# Side-chain substitutions in a minibinder against Hfq

The target was the bacterial RNA-binding protein Hfq.

Target sequence: MIEEGANIMSKPQINIQDSFLNQARRDRVAVTLHLADGSDLYGKIIAFDSFTVVILNEERDEQYLVYKHAVASIQPAENIRWNQQPAREGTRPPTDTRRDR

Starting binder sequence: SPAVFRIGTMTREDLLAFAVDAARYYQEEGATEEELLEVGRAIIRRVLAAYNASQGPKGRMTPEELEAAIDSHMRDFRRLLAQ

Modelled complex:
Amino acid sequence: MIEEGANIMSKPQINIQDSFLNQARRDRVAVTLHLADGSDLYGKIIAFDSFTVVILNEERDEQYLVYKHAVASIQPAENIRWNQQPAREGTRPPTDTRRDR
Amino acid sequence: SPAVFRIGTMTREDLLAFAVDAARYYQEEGATEEELLEVGRAIIRRVLAAYNASQGPKGRMTPEELEAAIDSHMRDFRRLLAQ
């Protein structure tokens, strides 16, 4: 039997996810999630768990749940105070506020 | 993106389909049945809790009602996943 247990559920994309997500949520920093399929999702992180992230787009008053495994990268609108700083984007939100994504 | 679920237009069927799709992803990666149920419950709980928090006072479920709704969804989730 070669299946050693299902640690696939705990496989991290980048070992910074939960620390970064928690800090972005606490700081109320808007983020752009770059999804694996090439699409983007913009908003503030309001909740997350082992498998999911919940994003609030305040302009549209819409909440979205996203699988963590579908997130390729996270781009904050401003710097996050933690041990590794993601690429700086500035404060401009993405243009998806006028379209359903 | 099929990986994104819009909570504001949620139906029971939409949530279940979304949770099953997520579990199928992990199933193809070798997750155990217990792990698949954990994934499904985490997703269902997160969505229902977020939906509930977005409701006005008259539409908001109590914690007990929320748990019952999660359990109700999990019964269908188990059935759909077993197909």

All structures and outcomes below were computed rather than measured, so they remain unverified predictions.

## The binder's helical face

Round 1 made the substitution Glu35Gln in the binder's second helix, and predicted binding stayed about level. The starting design had no reliable placement on Hfq, and Gln35 found no consistent partner there. The starting design remained the reference, meaning the best design so far and the basis for the next round.

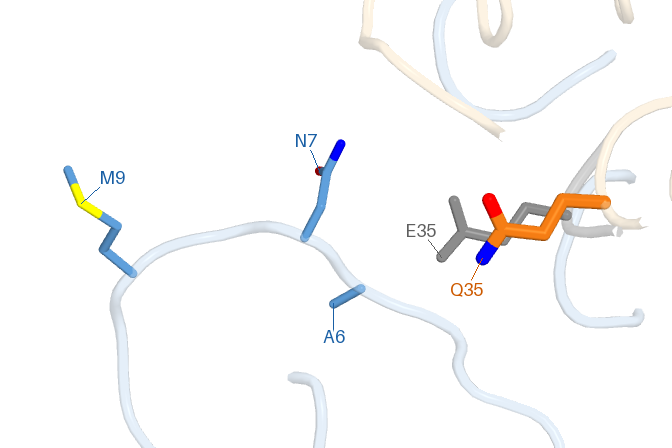
Glu35Gln, with the old side chain in gray, the new one in orange, and target Ala6, Asn7 and Met9 in blue. Each close-up shows one of several predicted models, with close polar atoms joined by dashes; the text follows the consensus of the predictions, so the two can differ.

With Glu29Arg/Arg46Leu in round 2, the binder's modelled hold tightened, and the pair entered the reference. The binder now had a defined position, with its Leu46 on helix 2 lying against target Phe48, Asp49, Thr52 and Val54. Binder Arg29, on helix 1, made no lasting contact. A leucine plausibly suited this partly hydrophobic patch, although this round alone could not divide the credit.

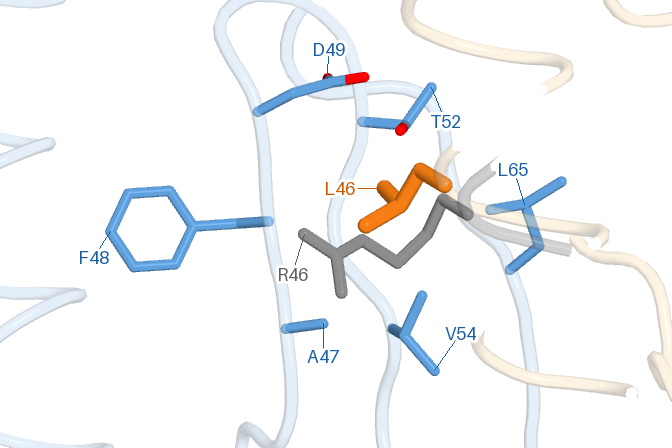
Arg46Leu, shown with target Phe48, Asp49, Thr52 and Val54.

In round 3, the effect of Tyr26Leu/Leu46Tyr was a reduction in predicted binding, and neither was kept. In the reference, binder Tyr26 had touched target Met9 and Phe51, while binder Leu46 covered the patch around target Phe48. The variant could no longer be placed with confidence. Losing one aromatic ring, crowding the patch with another, or both could have been responsible.

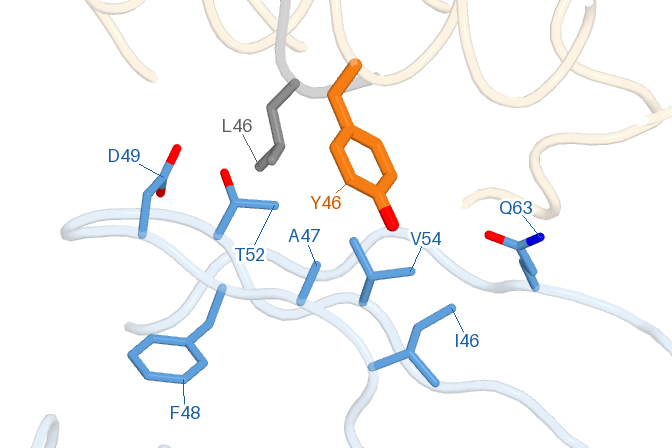
Leu46Tyr, shown with target Phe48, Asp49, Thr52 and Val54.

Round 4 tried Glu38Asp on helix 2, and computed binding showed no real movement, so the reference stood. Both the glutamate and the shorter aspartate only grazed target Phe51. Keeping the charge at such a peripheral position probably changed little that the target could sense.

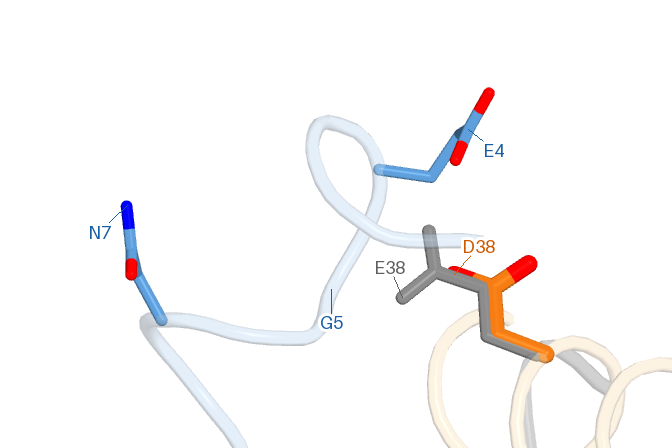
Glu38Asp, shown with target Glu4, Gly5 and Asn7.

Once Asp21Arg was present in round 5, the predicted grip strengthened, and this became the reference. Binder Asp21 on helix 1 had scarcely reached target Tyr67, whereas arginine rested against it. Arginine's long chain and flat guanidinium group can both lie along an aromatic ring, which may explain the gain. It came even though binder Phe18 lost contact with target Val66.

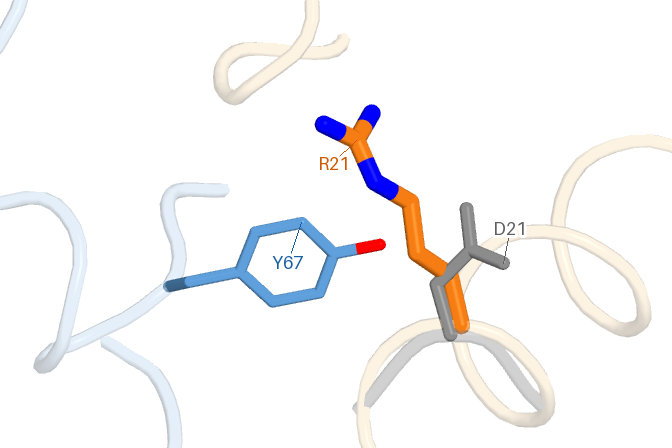
Asp21Arg, shown with target Tyr67.

## Around target Phe51

Judged against that reference, Ile43Val in round 6 reduced predicted binding and was dropped. Binder Ile43 on helix 2 had spanned target Phe51 and Thr52, but valine reached only Phe51. Valine keeps isoleucine's branching and is one carbon smaller, so that extra reach seemed to matter.

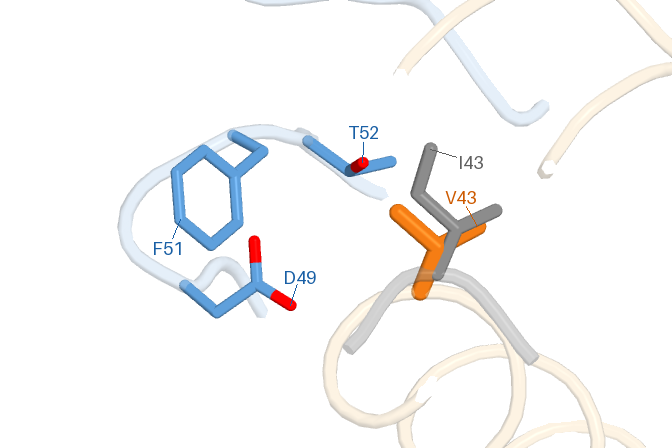
Ile43Val, shown with target Asp49, Phe51 and Thr52.

Round 7 combined Tyr26Trp/Glu35Asp, and modelled binding went down. Binder residue 26 exchanged its contact with target Phe51 for one with Met9. Binder Glu35 had touched target Gly5, while aspartate hydrogen-bonded to target Asn7 and lay against Asn7 and Met9. These contacts near the target's N-terminus may have been a poor trade for the Phe51 ring, but the two substitutions were not separated. Neither was carried forward.

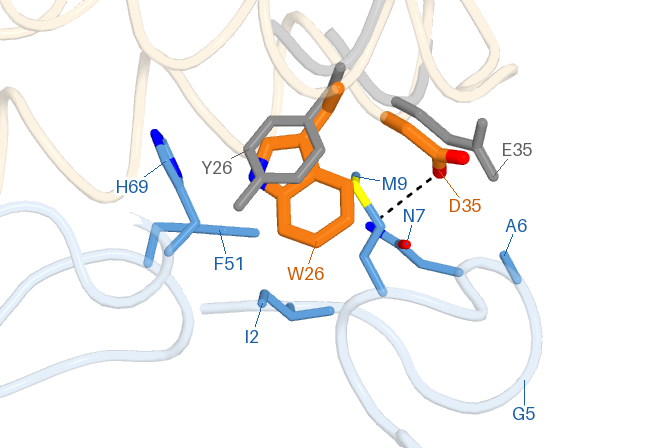
Tyr26Trp/Glu35Asp, shown with target Gly5, Asn7, Met9 and Phe51.

With Ala42His in round 8, the predicted hold loosened, so alanine stayed. Both side chains met target Phe51 from helix 2, and the contacts alone did not explain the loss. A larger, more polar imidazole may have fitted less comfortably beside the ring than a methyl group did.

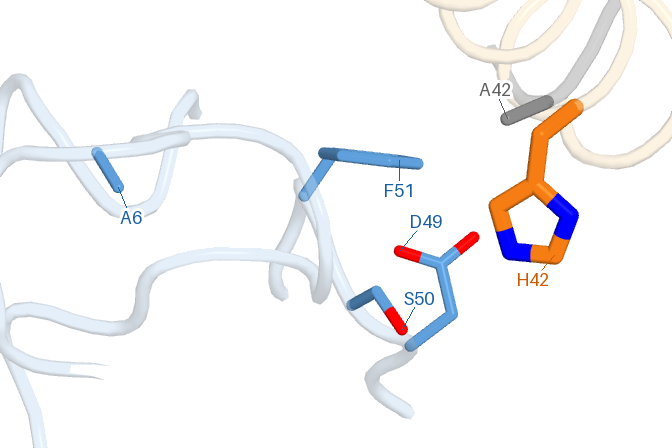
Ala42His, shown with target Asp49, Ser50 and Phe51.

The effect of Val39Asn in round 9 was weaker computed binding, and it was set aside. Asparagine touched target Phe51 as valine had, but binder Ala42, a helical turn away, lost its contact with that ring. An amide is costly to remove from water without a hydrogen-bond partner, so this spot probably favored a nonpolar side chain.

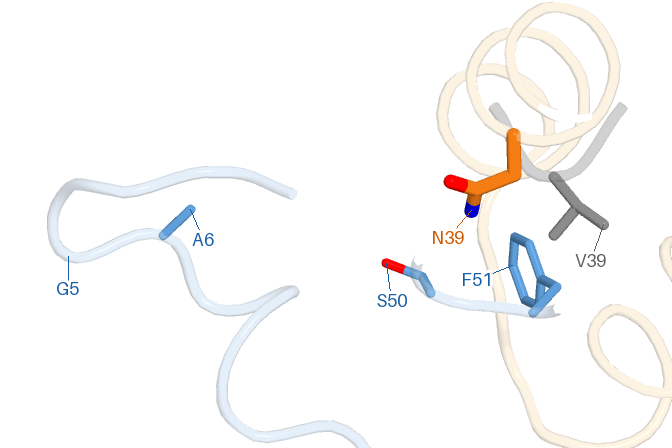
Val39Asn, shown with target Gly5, Ala6, Ser50 and Phe51.

## Across the target's strands

Round 10 introduced Ile7Gln/Phe18Tyr, and predicted binding fell sharply, leaving the reference unchanged. Binder Ile7, in a loop, had nestled among target Val54, Gln63, Tyr64 and Leu65, with a backbone-to-backbone hydrogen bond to Gln63. Binder Phe18 on helix 1 had contacted target Thr52, Leu65 and Tyr67, with a backbone hydrogen bond to Tyr67. The variant had no dependable docked position. Both substitutions added polar groups to a largely hydrophobic area, a likely cause, though neither could be blamed individually.

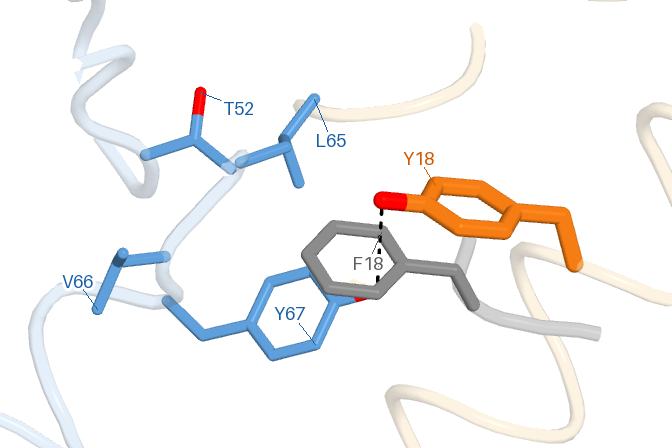
Phe18Tyr, shown with target Thr52, Leu65, Val66 and Tyr67.

With Phe18Leu in round 11, the modelled hold tightened, giving a new reference. Leucine kept the backbone hydrogen bond to target Tyr67 but gave up the ring's packing. Elsewhere, binder Phe5 gained contacts with target Leu65 and Tyr67, while binder Val47 lost touch with Leu65. One reading is that a smaller residue at binder position 18 let Phe5 settle onto the target strand.

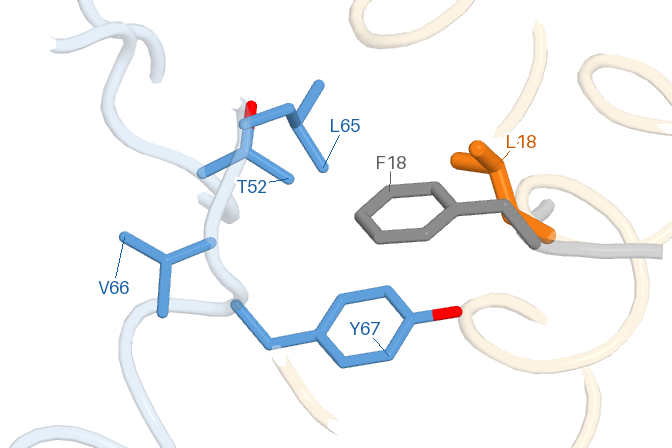
Phe18Leu, shown with target Thr52, Leu65, Val66 and Tyr67.

In round 12, the effect of Ile43Leu was a large reduction in predicted binding, and isoleucine was retained. Leucine kept target Thr52 but lost Phe51, the reverse of valine. Binder Phe5, Glu35 and Leu46 also lost packing against target Leu65, Met9 and Thr52, respectively. A new backbone hydrogen bond from binder Ala3 to target Tyr67 and a contact from binder Leu18 to target Leu65 did not compensate. Since leucine and isoleucine are isomers, shape was the likely issue: of the residues tried here, only isoleucine reached both partners.

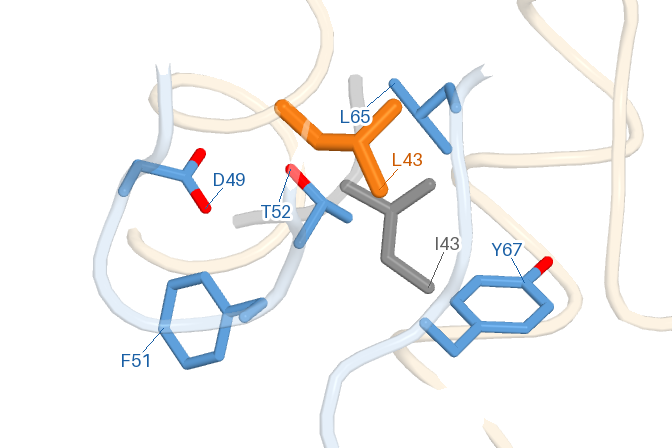
Ile43Leu, shown with target Phe51, Thr52, Leu65 and Tyr67.

Round 13 placed Ala50Val on helix 2, and computed binding moved upward, so valine joined the reference. Alanine had made a backbone hydrogen bond to target Gln63, whereas valine leaned on target Val54. Nearby, binder Leu46 gained target Asp49 and let go of Ala47 and Thr52. The added hydrophobic contact apparently outweighed what was lost.

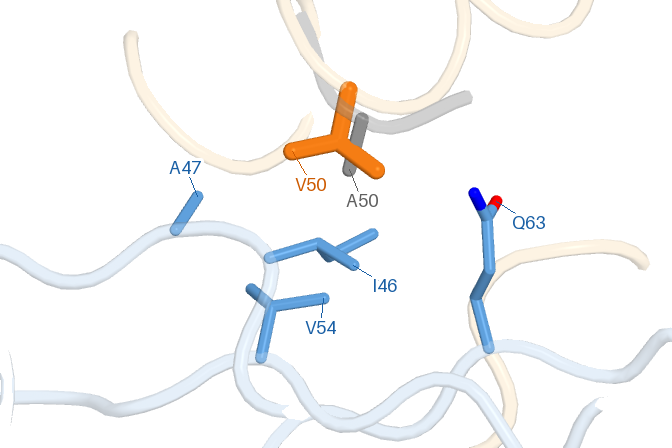
Ala50Val, shown with target Ile46, Ala47, Val54 and Gln63.

When Ala22Met was present in round 14, the predicted hold loosened greatly, and it was discarded. Binder Ala22 on helix 1 had touched only target Tyr67, while methionine also reached Phe51 and His69. Binder Leu18 gained packing against target Leu65 and Tyr67 as well. These added contacts did not account for the drop, but a long side chain may have crowded a space that suited alanine.

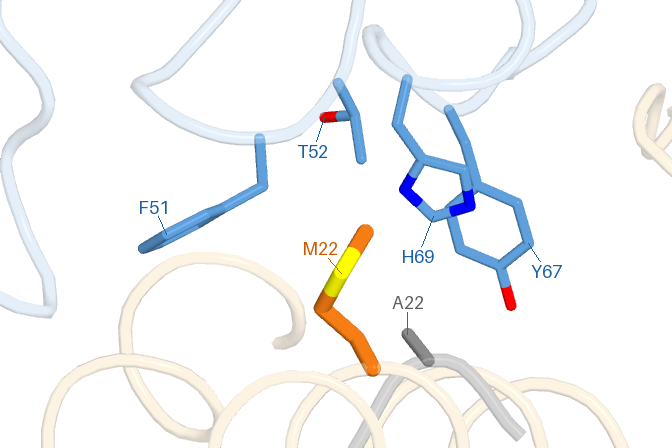
Ala22Met, shown with target Phe51, Thr52, Tyr67 and His69.

## The patches at target Val54 and Tyr67

Compared with the reference, Leu46Arg in round 15 reduced predicted binding and was not kept. Leucine had covered target Phe48, Asp49 and Val54. Arginine formed a salt bridge with Asp49 and touched Ala47 and Val54, but left Phe48. Binder Ile43 also lost target Phe51, although binder Ile7 and Tyr26 gained target Tyr64 and His69, respectively. This reversal isolated leucine's contribution from the pair in round 2, and suggested that nonpolar fit was worth more here than charge pairing.

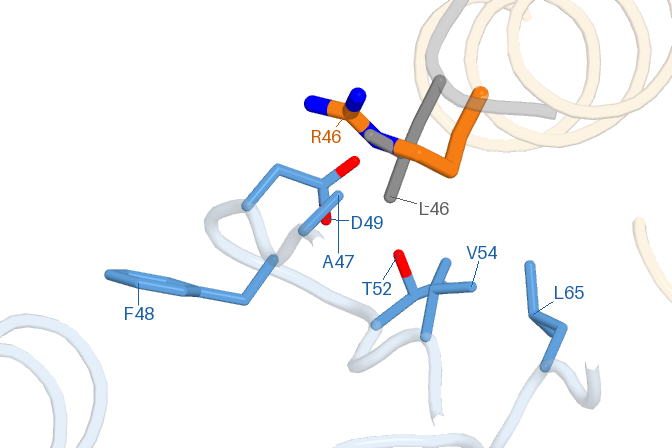
Leu46Arg, shown with target Ala47, Phe48, Asp49 and Val54.

Round 16 tested Leu18Ala, and modelled binding was about unchanged, so leucine stayed. The backbone hydrogen bond to target Tyr67 persisted, while binder Ile7 picked up target Tyr64 and binder Val47 regained target Leu65. This fitted the idea that round 11 had helped by removing the ring, with little owed to leucine's own side chain.

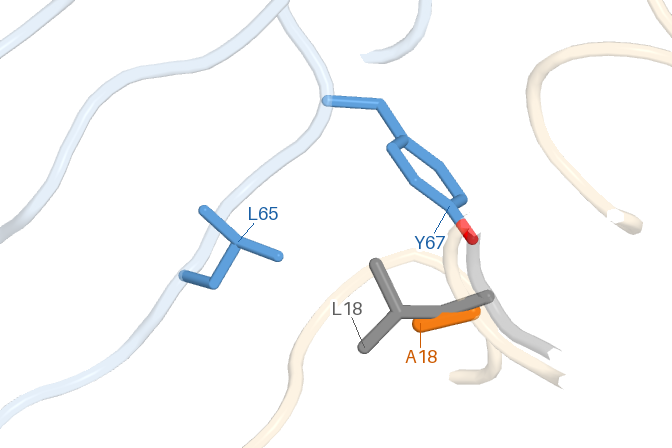
Leu18Ala, shown with target Leu65 and Tyr67.

With Leu46Ala in round 17, the predicted grip became much weaker, and the reference stood. Alanine merely brushed target Asp49 and Thr52, abandoning leucine's contacts with Phe48 and Val54. Binder Arg21 also parted from target Tyr67, and binder Ile43 from target Phe51. These wider losses suggested that binder Leu46 helped seat both helices.

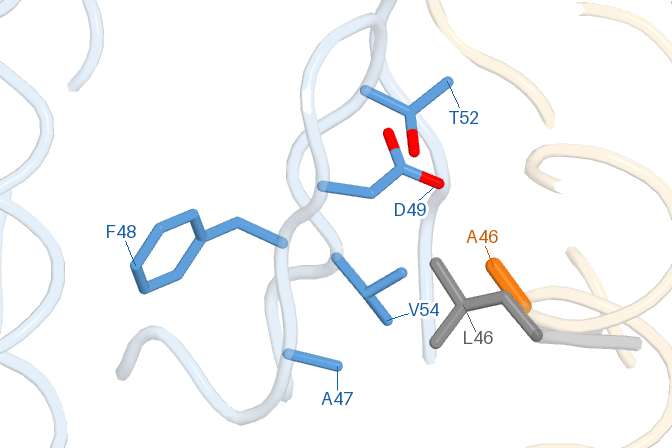
Leu46Ala, shown with target Phe48, Asp49, Thr52 and Val54.

The effect of Phe5Ile in round 18 was a large reduction in computed binding, so phenylalanine stayed. This residue on the binder's first strand kept its backbone pairing with target Leu65 and its contact with Tyr67, but no longer packed against Leu65. New contacts from binder Ile7 to target Tyr64 and binder Leu18 to target Leu65 did not make up for it. A broad ring probably covered the strand in a way isoleucine could not.

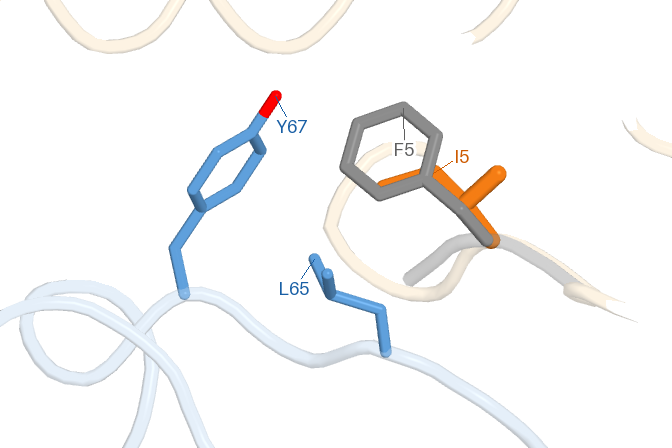
Phe5Ile, shown with target Leu65 and Tyr67.

## The interface as a whole

The best design came from round 13 and carried Phe18Leu/Asp21Arg/Glu29Arg/Arg46Leu/Ala50Val. Its predicted binding was far better than the starting design's, and its interface was modelled with confidence.

Final binder sequence: SPAVFRIGTMTREDLLALAVRAARYYQERGATEEELLEVGRAIIRLVLAVYNASQGPKGRMTPEELEAAIDSHMRDFRRLLAQ

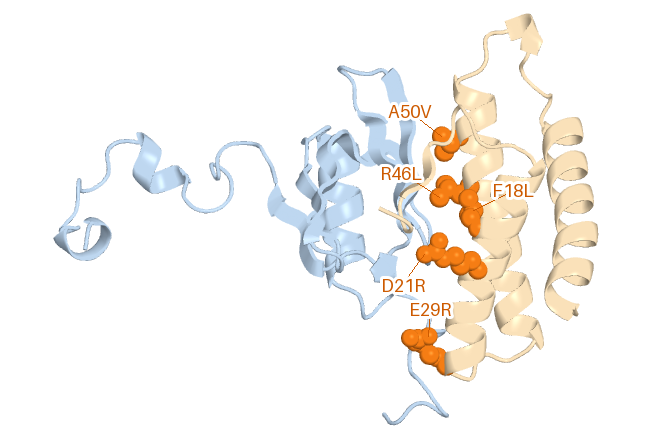
The final complex, with the target in pale blue, the binder in pale orange and side chains that differ from the start as orange spheres.

The predictions favored a binder that paired its backbone with target Gln63 and Leu65 and covered the neighboring surface with nonpolar side chains. Binder position 5 did better with phenylalanine's ring, and binder Ile7 supplied the adjacent packing, though it was never changed alone. Over target Phe48 and Val54, the preferred binder residues were Leu46 and Val50.

Around target Phe51, the predictions favored the binder's nonpolar Val39, small Ala42 and specifically shaped Ile43, with less direct support for Tyr26. Beside target Tyr67, they favored a long arginine at binder position 21, a small alanine at 22, and leucine or alanine at 18.

The changes to avoid, by these predictions, were added bulk at binder positions 22 and 42, polarity at 39, a charged or very short side chain at 46, loss of the ring at 5, and even conservative replacements at 43.